# Designing a minibinder against Slr1142

A phenylalanine sits in the middle of a helical patch on the bacterial protein Slr1142. Leucines and a valine lie beside it, with arginines along one edge and aspartates along the other. The 63-residue minibinder described here lays two helices across this patch. All structures and outcomes come from prediction, with no measurement behind them.

Target sequence: MQQAAIPANEQQRLAHLQNLKILDTPSDEKFNRITRLLCRVLDMPVAAISLVDENRQWFKSIRGLDLTETPRCVSFCAHTILEDRTLVISDTLSDLRFADNPLVLEAPHVRFYAGHPLKILDNIHVGTLCVYDTKPREISDDDVQFLEDLAITVANELKAHMFKRFFTV

Starting binder: MSRFRGLTAYERIEAIVEELAEEAEEGGEDVAEEFAEFPPLLLELLERRRRRRNSSSSSRRRR

Co-folded model of the target and the binder:
Amino acid sequence: MQQAAIPANEQQRLAHLQNLKILDTPSDEKFNRITRLLCRVLDMPVAAISLVDENRQWFKSIRGLDLTETPRCVSFCAHTILEDRTLVISDTLSDLRFADNPLVLEAPHVRFYAGHPLKILDNIHVGTLCVYDTKPREISDDDVQFLEDLAITVANELKAHMFKRFFTV
Amino acid sequence: MSRFRGLTAYERIEAIVEELAEEAEEGGEDVAEEFAEFPPLLLELLERRRRRRNSSSSSRRRR
């Protein structure tokens, strides 16, 4: 298992994540609606909004799995936040970074991942919008574009959440 | 959604939007209620796709 590198801007990234005031907040339909749509349109069993904290990935929304968080060291999304592009792993058993990852070898037995970073400022990627499957998959460029477009919506909802806290204090 | 098998994500979105429009023209509202939570988001996504395609086309024509 190859653990993700730490972003060069990690201190700034974590500061912005903390300023969103989103971590450990209750379930929220604004985000759950997005993971439902993602599952329905991409025909995936699992979709998630994942936030990559210092030592964990925390799920603001996850559909199809009963998980709240994982250690950061096993996170696929910890790799995704390193670049401004969609990460697609068509088959985890064929990828040396992930073939022996606990999430692949044990439940939920992840075989497919696609994730796009949640960019709230230039070069500040606080997490991902992603999908998982227990079977290898191929997705089209059109499917990737859909995922990327929804990630923009999620990033905007995160910023709106931060803004509403200022108005209601 | 077996009728959408083989379609890409945006093809499915377009098909859903067309079905909603057809039901509205016939005076039905059952599809609108079933998909009430998604139409604003679906239309937003279609608008982003349209803007991106136009921007890409314009970029390729420039020298």

Each variant is made from the best design so far, called the reference, and compared with it. Swaps are always in the binder, and a variant is dropped unless it becomes the reference.

## Along binder helix 2

Swapping arginine 48 to isoleucine and arginine 49 to leucine reduces predicted binding. In the reference, Arg48 hydrogen-bonds to the target's Thr153 and Asp149 backbone, while Arg49 forms a salt bridge with target Asp142. Neither aliphatic replacement can make such bonds, but the variant has no reliable placement to show which loss matters.

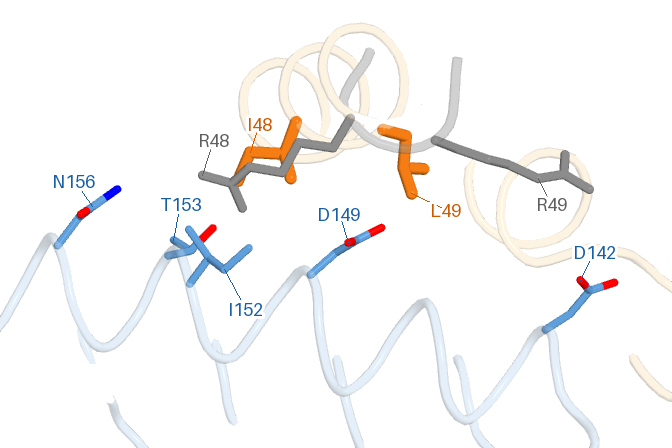
Arginine 48 to isoleucine and arginine 49 to leucine near target Asp142, Asp149 and Thr153, with old side chains gray, new ones orange and target residues blue. Only one of the repeated predictions is pictured each time, with dashes for its possible hydrogen bonds; the text follows the consensus of the predictions, so the two can differ.

With tyrosine 10 to leucine and glutamate 44 to histidine, the variant ranks worse. Tyr10 lies against the target's Gln145 and Phe146 and hydrogen-bonds to Asp149; Glu44 hydrogen-bonds to target Thr153. The new complex is uncertain. Losing the tyrosine's ring and hydroxyl may contribute, as may the change at 44.

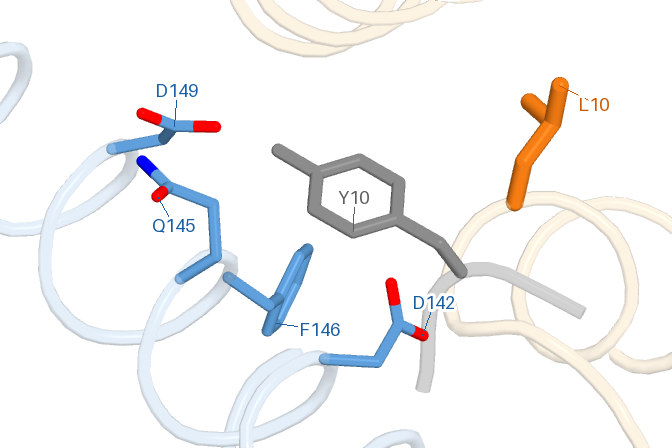
Tyrosine 10 to leucine, with target Asp142, Gln145, Phe146 and Asp149.

The predicted effect of leucine 42 to valine plus leucine 45 to serine is negative. Leu42 touches the target's Leu37, and Leu45 rests on its Phe146, Asp149 and Leu150. Smaller side chains, one of them polar, probably cover this greasy surface poorly, and the binder is not placed with confidence.

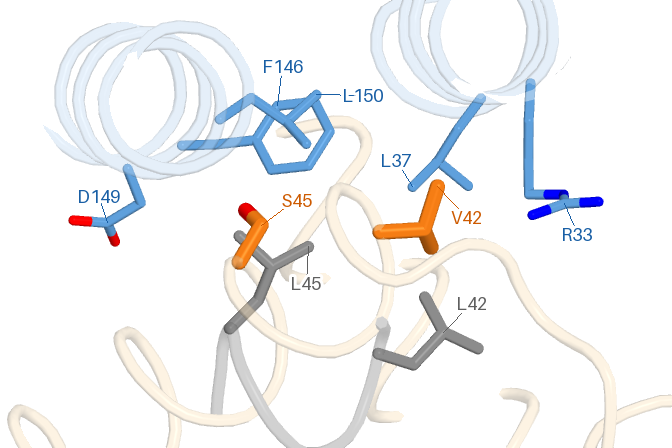
Leucine 45 to serine and leucine 42 to valine, overlaid on the reference pose near target Leu37, Phe146 and Leu150.

## Around the target's Leu37 and Val41

Phenylalanine 38 to glutamine, together with leucine 42 to isoleucine, comes out behind in the prediction. Phe38 spreads across the target's Arg33, Leu37 and Arg40, where a flat ring suits both the leucine and the arginines' hydrocarbon stems. Glutamine lacks that surface, and isoleucine reshapes a neighbouring contact with Leu37. No dependable pose emerges.

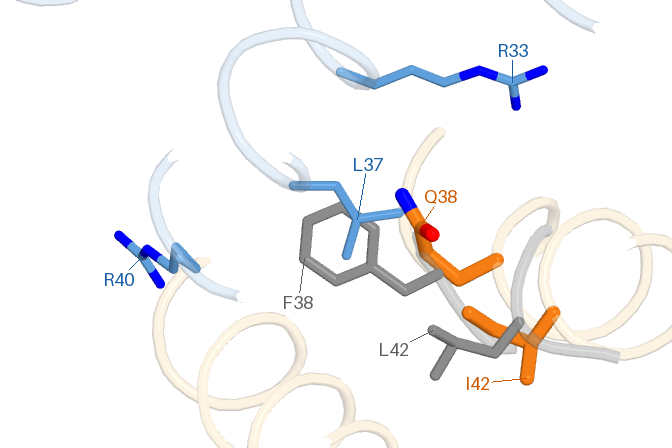
Phenylalanine 38 to glutamine and leucine 42 to isoleucine, with target Arg33, Leu37 and Arg40.

Glutamate 14 to glutamine ranks worse. Glu14 has no consistent contact with the target and the variant's position is uncertain, so the contacts offer no explanation.

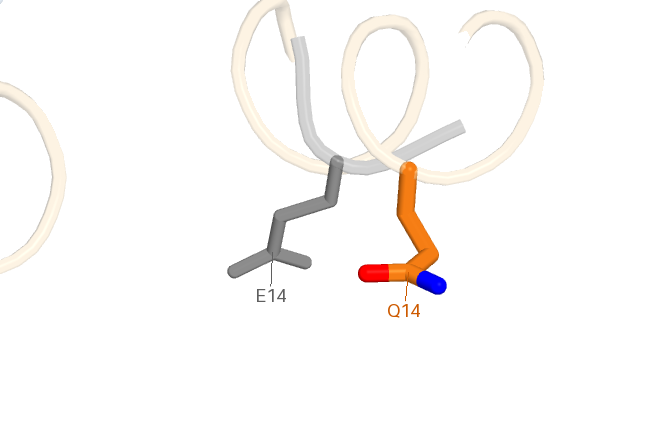
Glutamate 14 to glutamine, overlaid on the reference pose, with no target residue near enough to draw.

For arginine 12 to asparagine with phenylalanine 38 to histidine, predicted binding is reduced. Arg12 hydrogen-bonds to the backbone of target Val41, which asparagine may be too short to reach. Histidine keeps a ring at 38, but a smaller, more polar one. Without a trustworthy pose, either swap could be responsible.

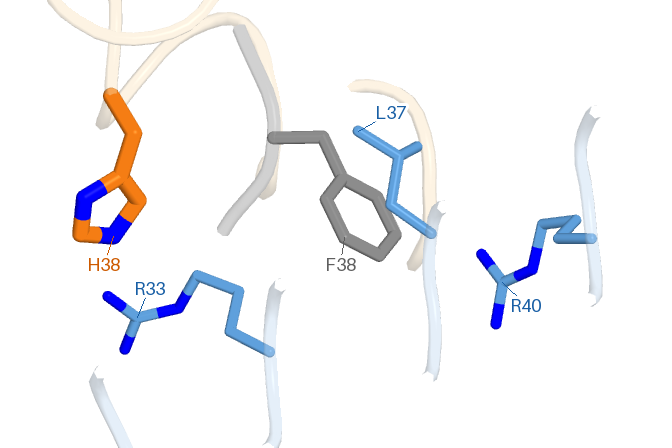
Phenylalanine 38 to histidine, overlaid on the reference pose beside target Arg33, Leu37 and Arg40.

The variant with phenylalanine 38 to glycine and arginine 48 to lysine also falls behind in the prediction, with no settled placement. Glycine removes the ring covering target Leu37 and tends to weaken a helix. Lysine keeps the charge near target Asp149 but changes the shape and hydrogen bonding.

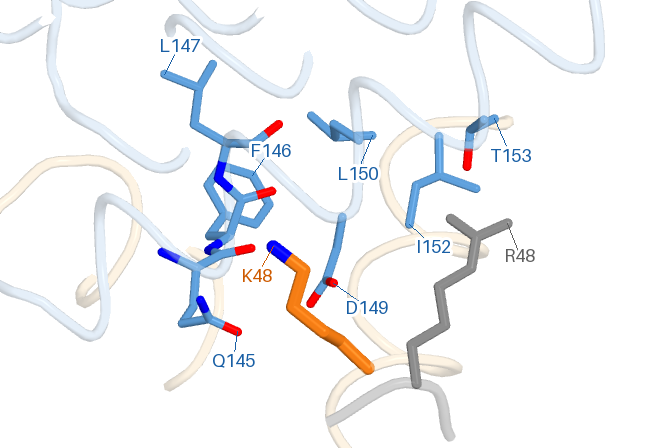
Arginine 48 to lysine, overlaid on the reference pose near target Asp149, Ile152 and Thr153.

## The centre of the patch and its acidic edge

Leucine 45 to phenylalanine has a negative predicted effect, and the binder's position is uncertain. Both this larger residue and the earlier serine appear in losing variants, which suggests that the space against target Phe146 and Leu150 fits a leucine-sized side chain.

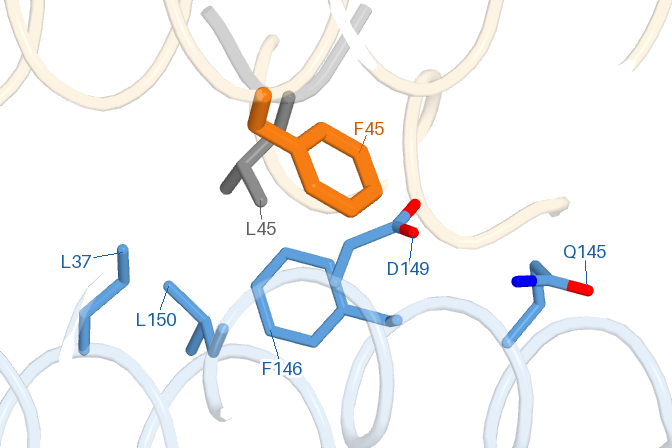
Leucine 45 to phenylalanine, with target Leu37, Phe146, Asp149 and Leu150.

Threonine 8 to asparagine with arginine 12 to tyrosine ranks worse. Thr8 touches and hydrogen-bonds to target Asp142, and Arg12 reaches the target's Val41 backbone. Both replacements change the geometry at the start of helix 1, though the modelled complex is too uncertain to show how.

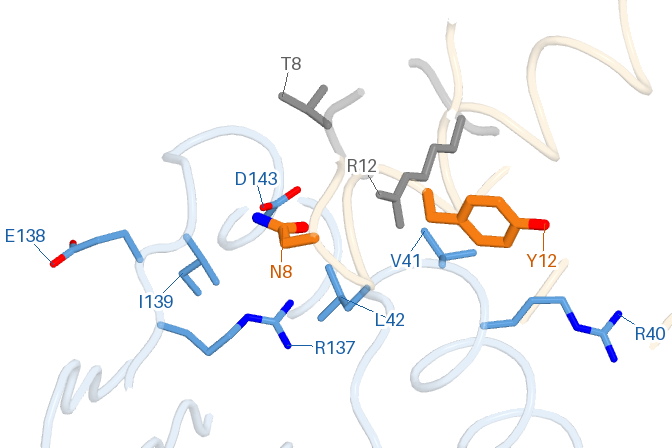
Arginine 12 to tyrosine and threonine 8 to asparagine, overlaid on the reference pose near target Arg40, Val41 and Asp143.

Glutamate 26 to arginine with arginine 48 to isoleucine improves predicted binding, and this variant becomes the reference. Position 26 has no steady target contact before or after. Ile48 gives up arginine's hydrogen bonds but still rests against the target's Asp149 and Ile152, the latter a natural partner for an aliphatic side chain.

Helix 1 also adjusts: Arg12 gains a salt bridge to target Asp143, Ile16 meets target Arg40, and Ala9 moves its backbone hydrogen bond from target Asp143 to Asp142, which loses its bond to Thr8. Ile48 also appeared in the first variant, so its partner swap evidently matters, and neither swap here earns the credit alone.

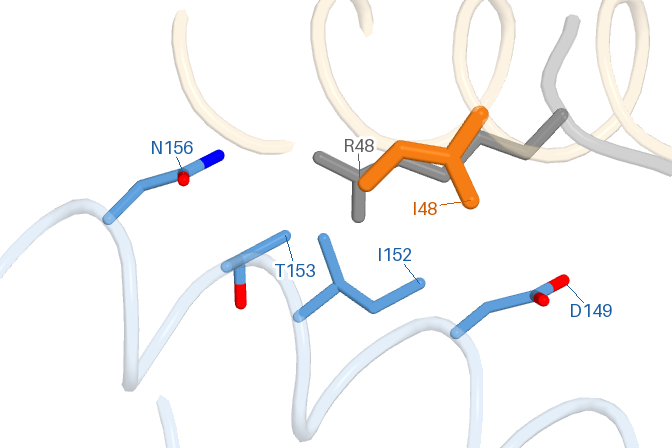
Arginine 48 to isoleucine, with target Asp149, Ile152 and Thr153.

## Binder helix 1 against the target's Val41 and Phe146

Predicted binding is reduced by arginine 12 to valine with leucine 20 to tryptophan. Val12 touches target Val41 but loses arginine's backbone hydrogen bond there and its salt bridge to Asp143. Leu20 only grazes target Arg40, and the bulkier tryptophan finds no lasting contact. Elsewhere, binder Leu42 gains contact with target Leu37, while Glu34 loses its salt bridge to target Arg36.

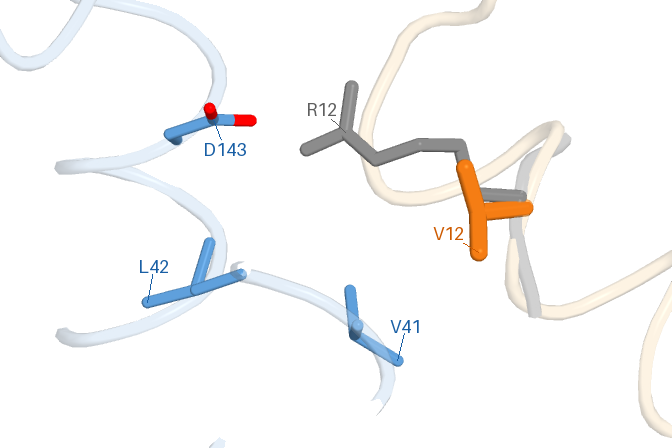
Arginine 12 to valine, with target Val41, Leu42 and Asp143.

Alanine 9 to arginine with glutamate 34 to aspartate ranks far worse and yields no reliable pose. Ala9 sits close against target Phe146, with its backbone bonded to Asp142, so arginine may simply not fit despite the nearby acids. The other swap shortens the side chain that pairs with target Arg36.

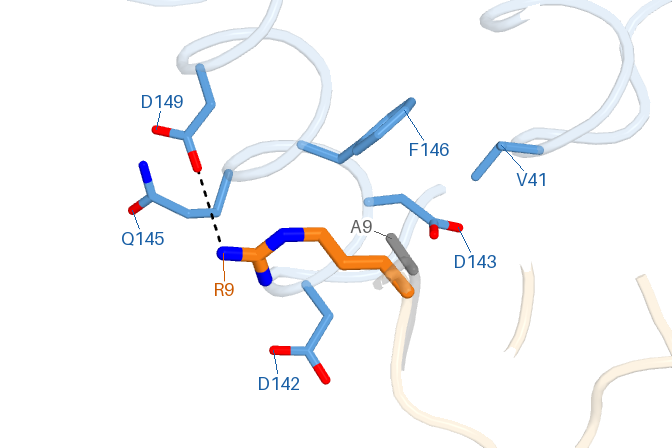
Alanine 9 to arginine, with target Val41, Asp142, Asp143 and Phe146.

Isoleucine 13 to phenylalanine comes out ahead in the prediction and becomes the reference. Ile13 touches the target's Val41 and Phe146, whereas Phe13 spans Leu37 and Phe146. The larger ring probably fills the hydrophobic space between the target's helices better. Binder Leu45 also gains contact with Phe146, and Ala9's backbone bond returns to target Asp143 as Arg12 loses its salt bridge there.

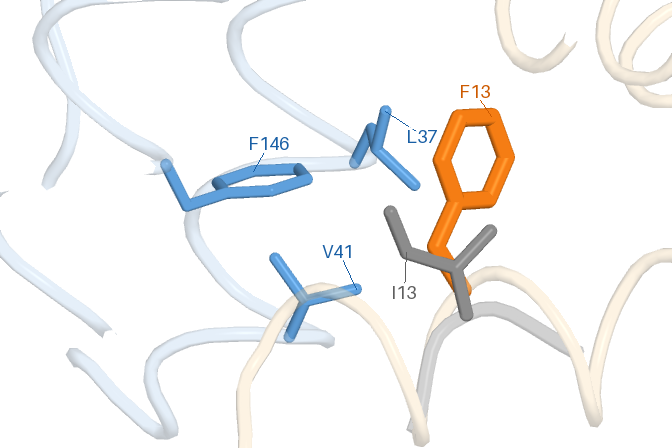
Isoleucine 13 to phenylalanine, with target Leu37, Val41 and Phe146.

The predicted effect of tyrosine 10 to alanine plus arginine 12 to serine is strongly negative. Alanine cannot reproduce Tyr10's cover of target Phe146 or its hydrogen bond to Asp149, and serine offers little surface to target Val41. Trimming both plausibly leaves helix 1 without enough grip, and no credible placement results.

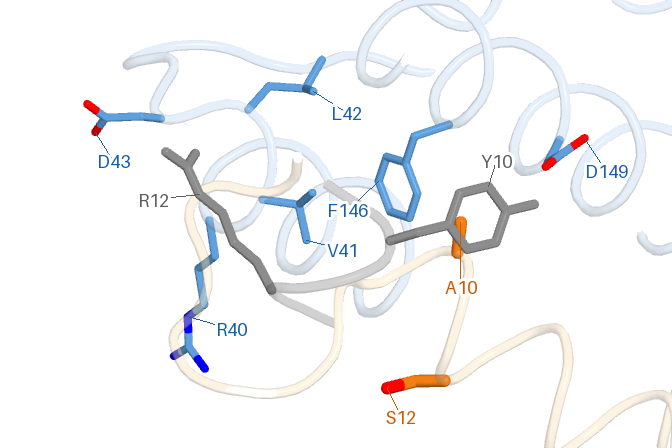
Tyrosine 10 to alanine and arginine 12 to serine, with target Val41, Phe146 and Asp149.

With arginine 12 to valine and isoleucine 48 to leucine, predicted binding is improved, and both swaps pass into the reference. Val12 keeps contact with target Val41 without the hydrogen bond. Leu48 touches the same target residues as isoleucine, Asp149 and Ile152, and may sit more comfortably in a helix. Binder Glu33 gains a salt bridge to target Arg33, though it also approaches the like-charged Glu29. Val12 lost earlier with another partner and before Phe13 arrived, so its own contribution is unresolved.

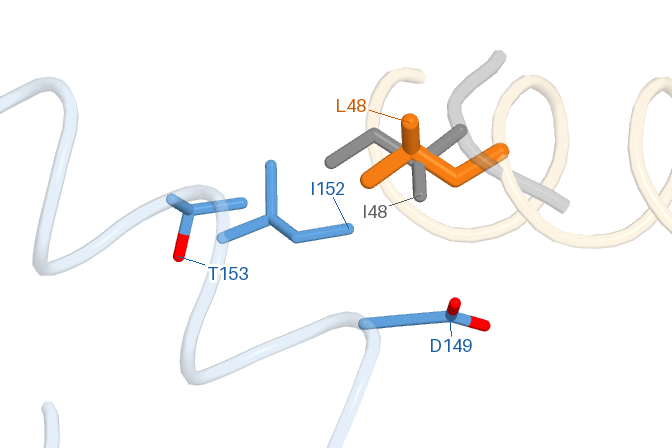
Isoleucine 48 to leucine, with target Asp149, Ile152 and Thr153.

## The target's arginine edge

Tyrosine 10 to aspartate with phenylalanine 38 to arginine falls far behind in the prediction. The pair removes the rings lying on target Phe146 and Leu37. It would also put an acid near target Asp149 and a positive charge near target Arg33. Lost packing and repulsion are both plausible, although the pose is too uncertain to confirm either.

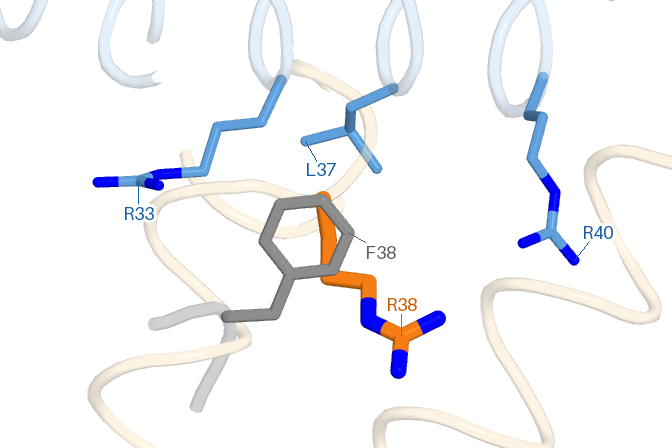
Phenylalanine 38 to arginine, overlaid on the reference pose beside target Arg33, Leu37 and Arg40.

Methionine 1 to proline with glutamate 34 to aspartate ranks worse. Neither residue at position 1 holds a steady contact. Asp34 keeps the salt bridge to target Arg36 and adds one to Arg33, and binder Glu44 gains a hydrogen bond to target Thr153. However, Asp34 also comes close to target Glu29. That repulsion, or aspartate's poorer fit in helices, may offset the gains, though the proline could also contribute.

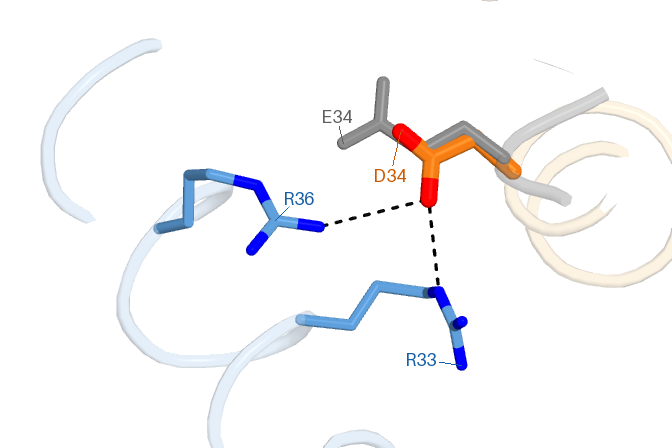
Glutamate 34 to aspartate, with target Arg33 and Arg36.

## What the site asks of a binder

The best design carries arginine 12 to valine, isoleucine 13 to phenylalanine, glutamate 26 to arginine and arginine 48 to leucine. It ranks far better than the start, and its interface is predicted with confidence.

Final binder: MSRFRGLTAYEVFEAIVEELAEEAERGGEDVAEEFAEFPPLLLELLELRRRRRNSSSSSRRRR

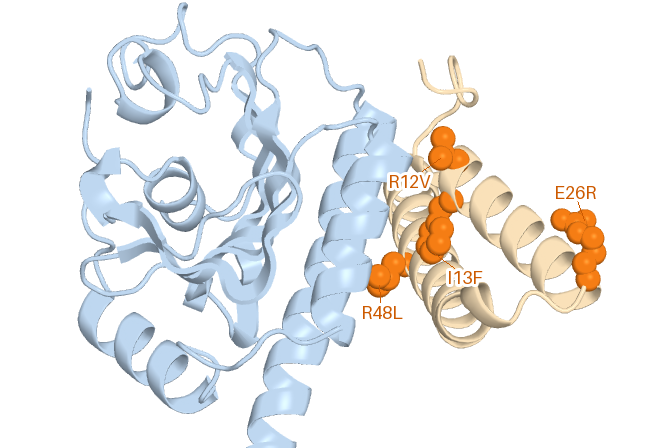
The final complex, with the target pale blue, the binder pale orange and side chains that differ from the start as orange spheres.

The predictions favor a well-fitted hydrophobic centre. Single swaps give the clearest evidence: phenylalanine over isoleucine at binder position 13, spanning target Leu37 and Phe146, and leucine over phenylalanine at 45. Paired swaps suggest keeping a small residue at 9, tyrosine at 10 for target Phe146 and Asp149, and phenylalanine at 38 for target Arg33 and Leu37. In the best design, binder Val12, Leu41 and Leu48 extend the nonpolar contact to target Val41, Leu150 and Ile152, respectively.

At the rim, that design pairs binder Glu33 and Glu34 with target Arg33 and Arg36, and binder Arg52 with target Asp149. Extra polar bonds do not guarantee a better rank. The predictions argue against crowding positions 9 and 45, stripping the rings from 10 and 38, and placing like charges near the target's charged edges.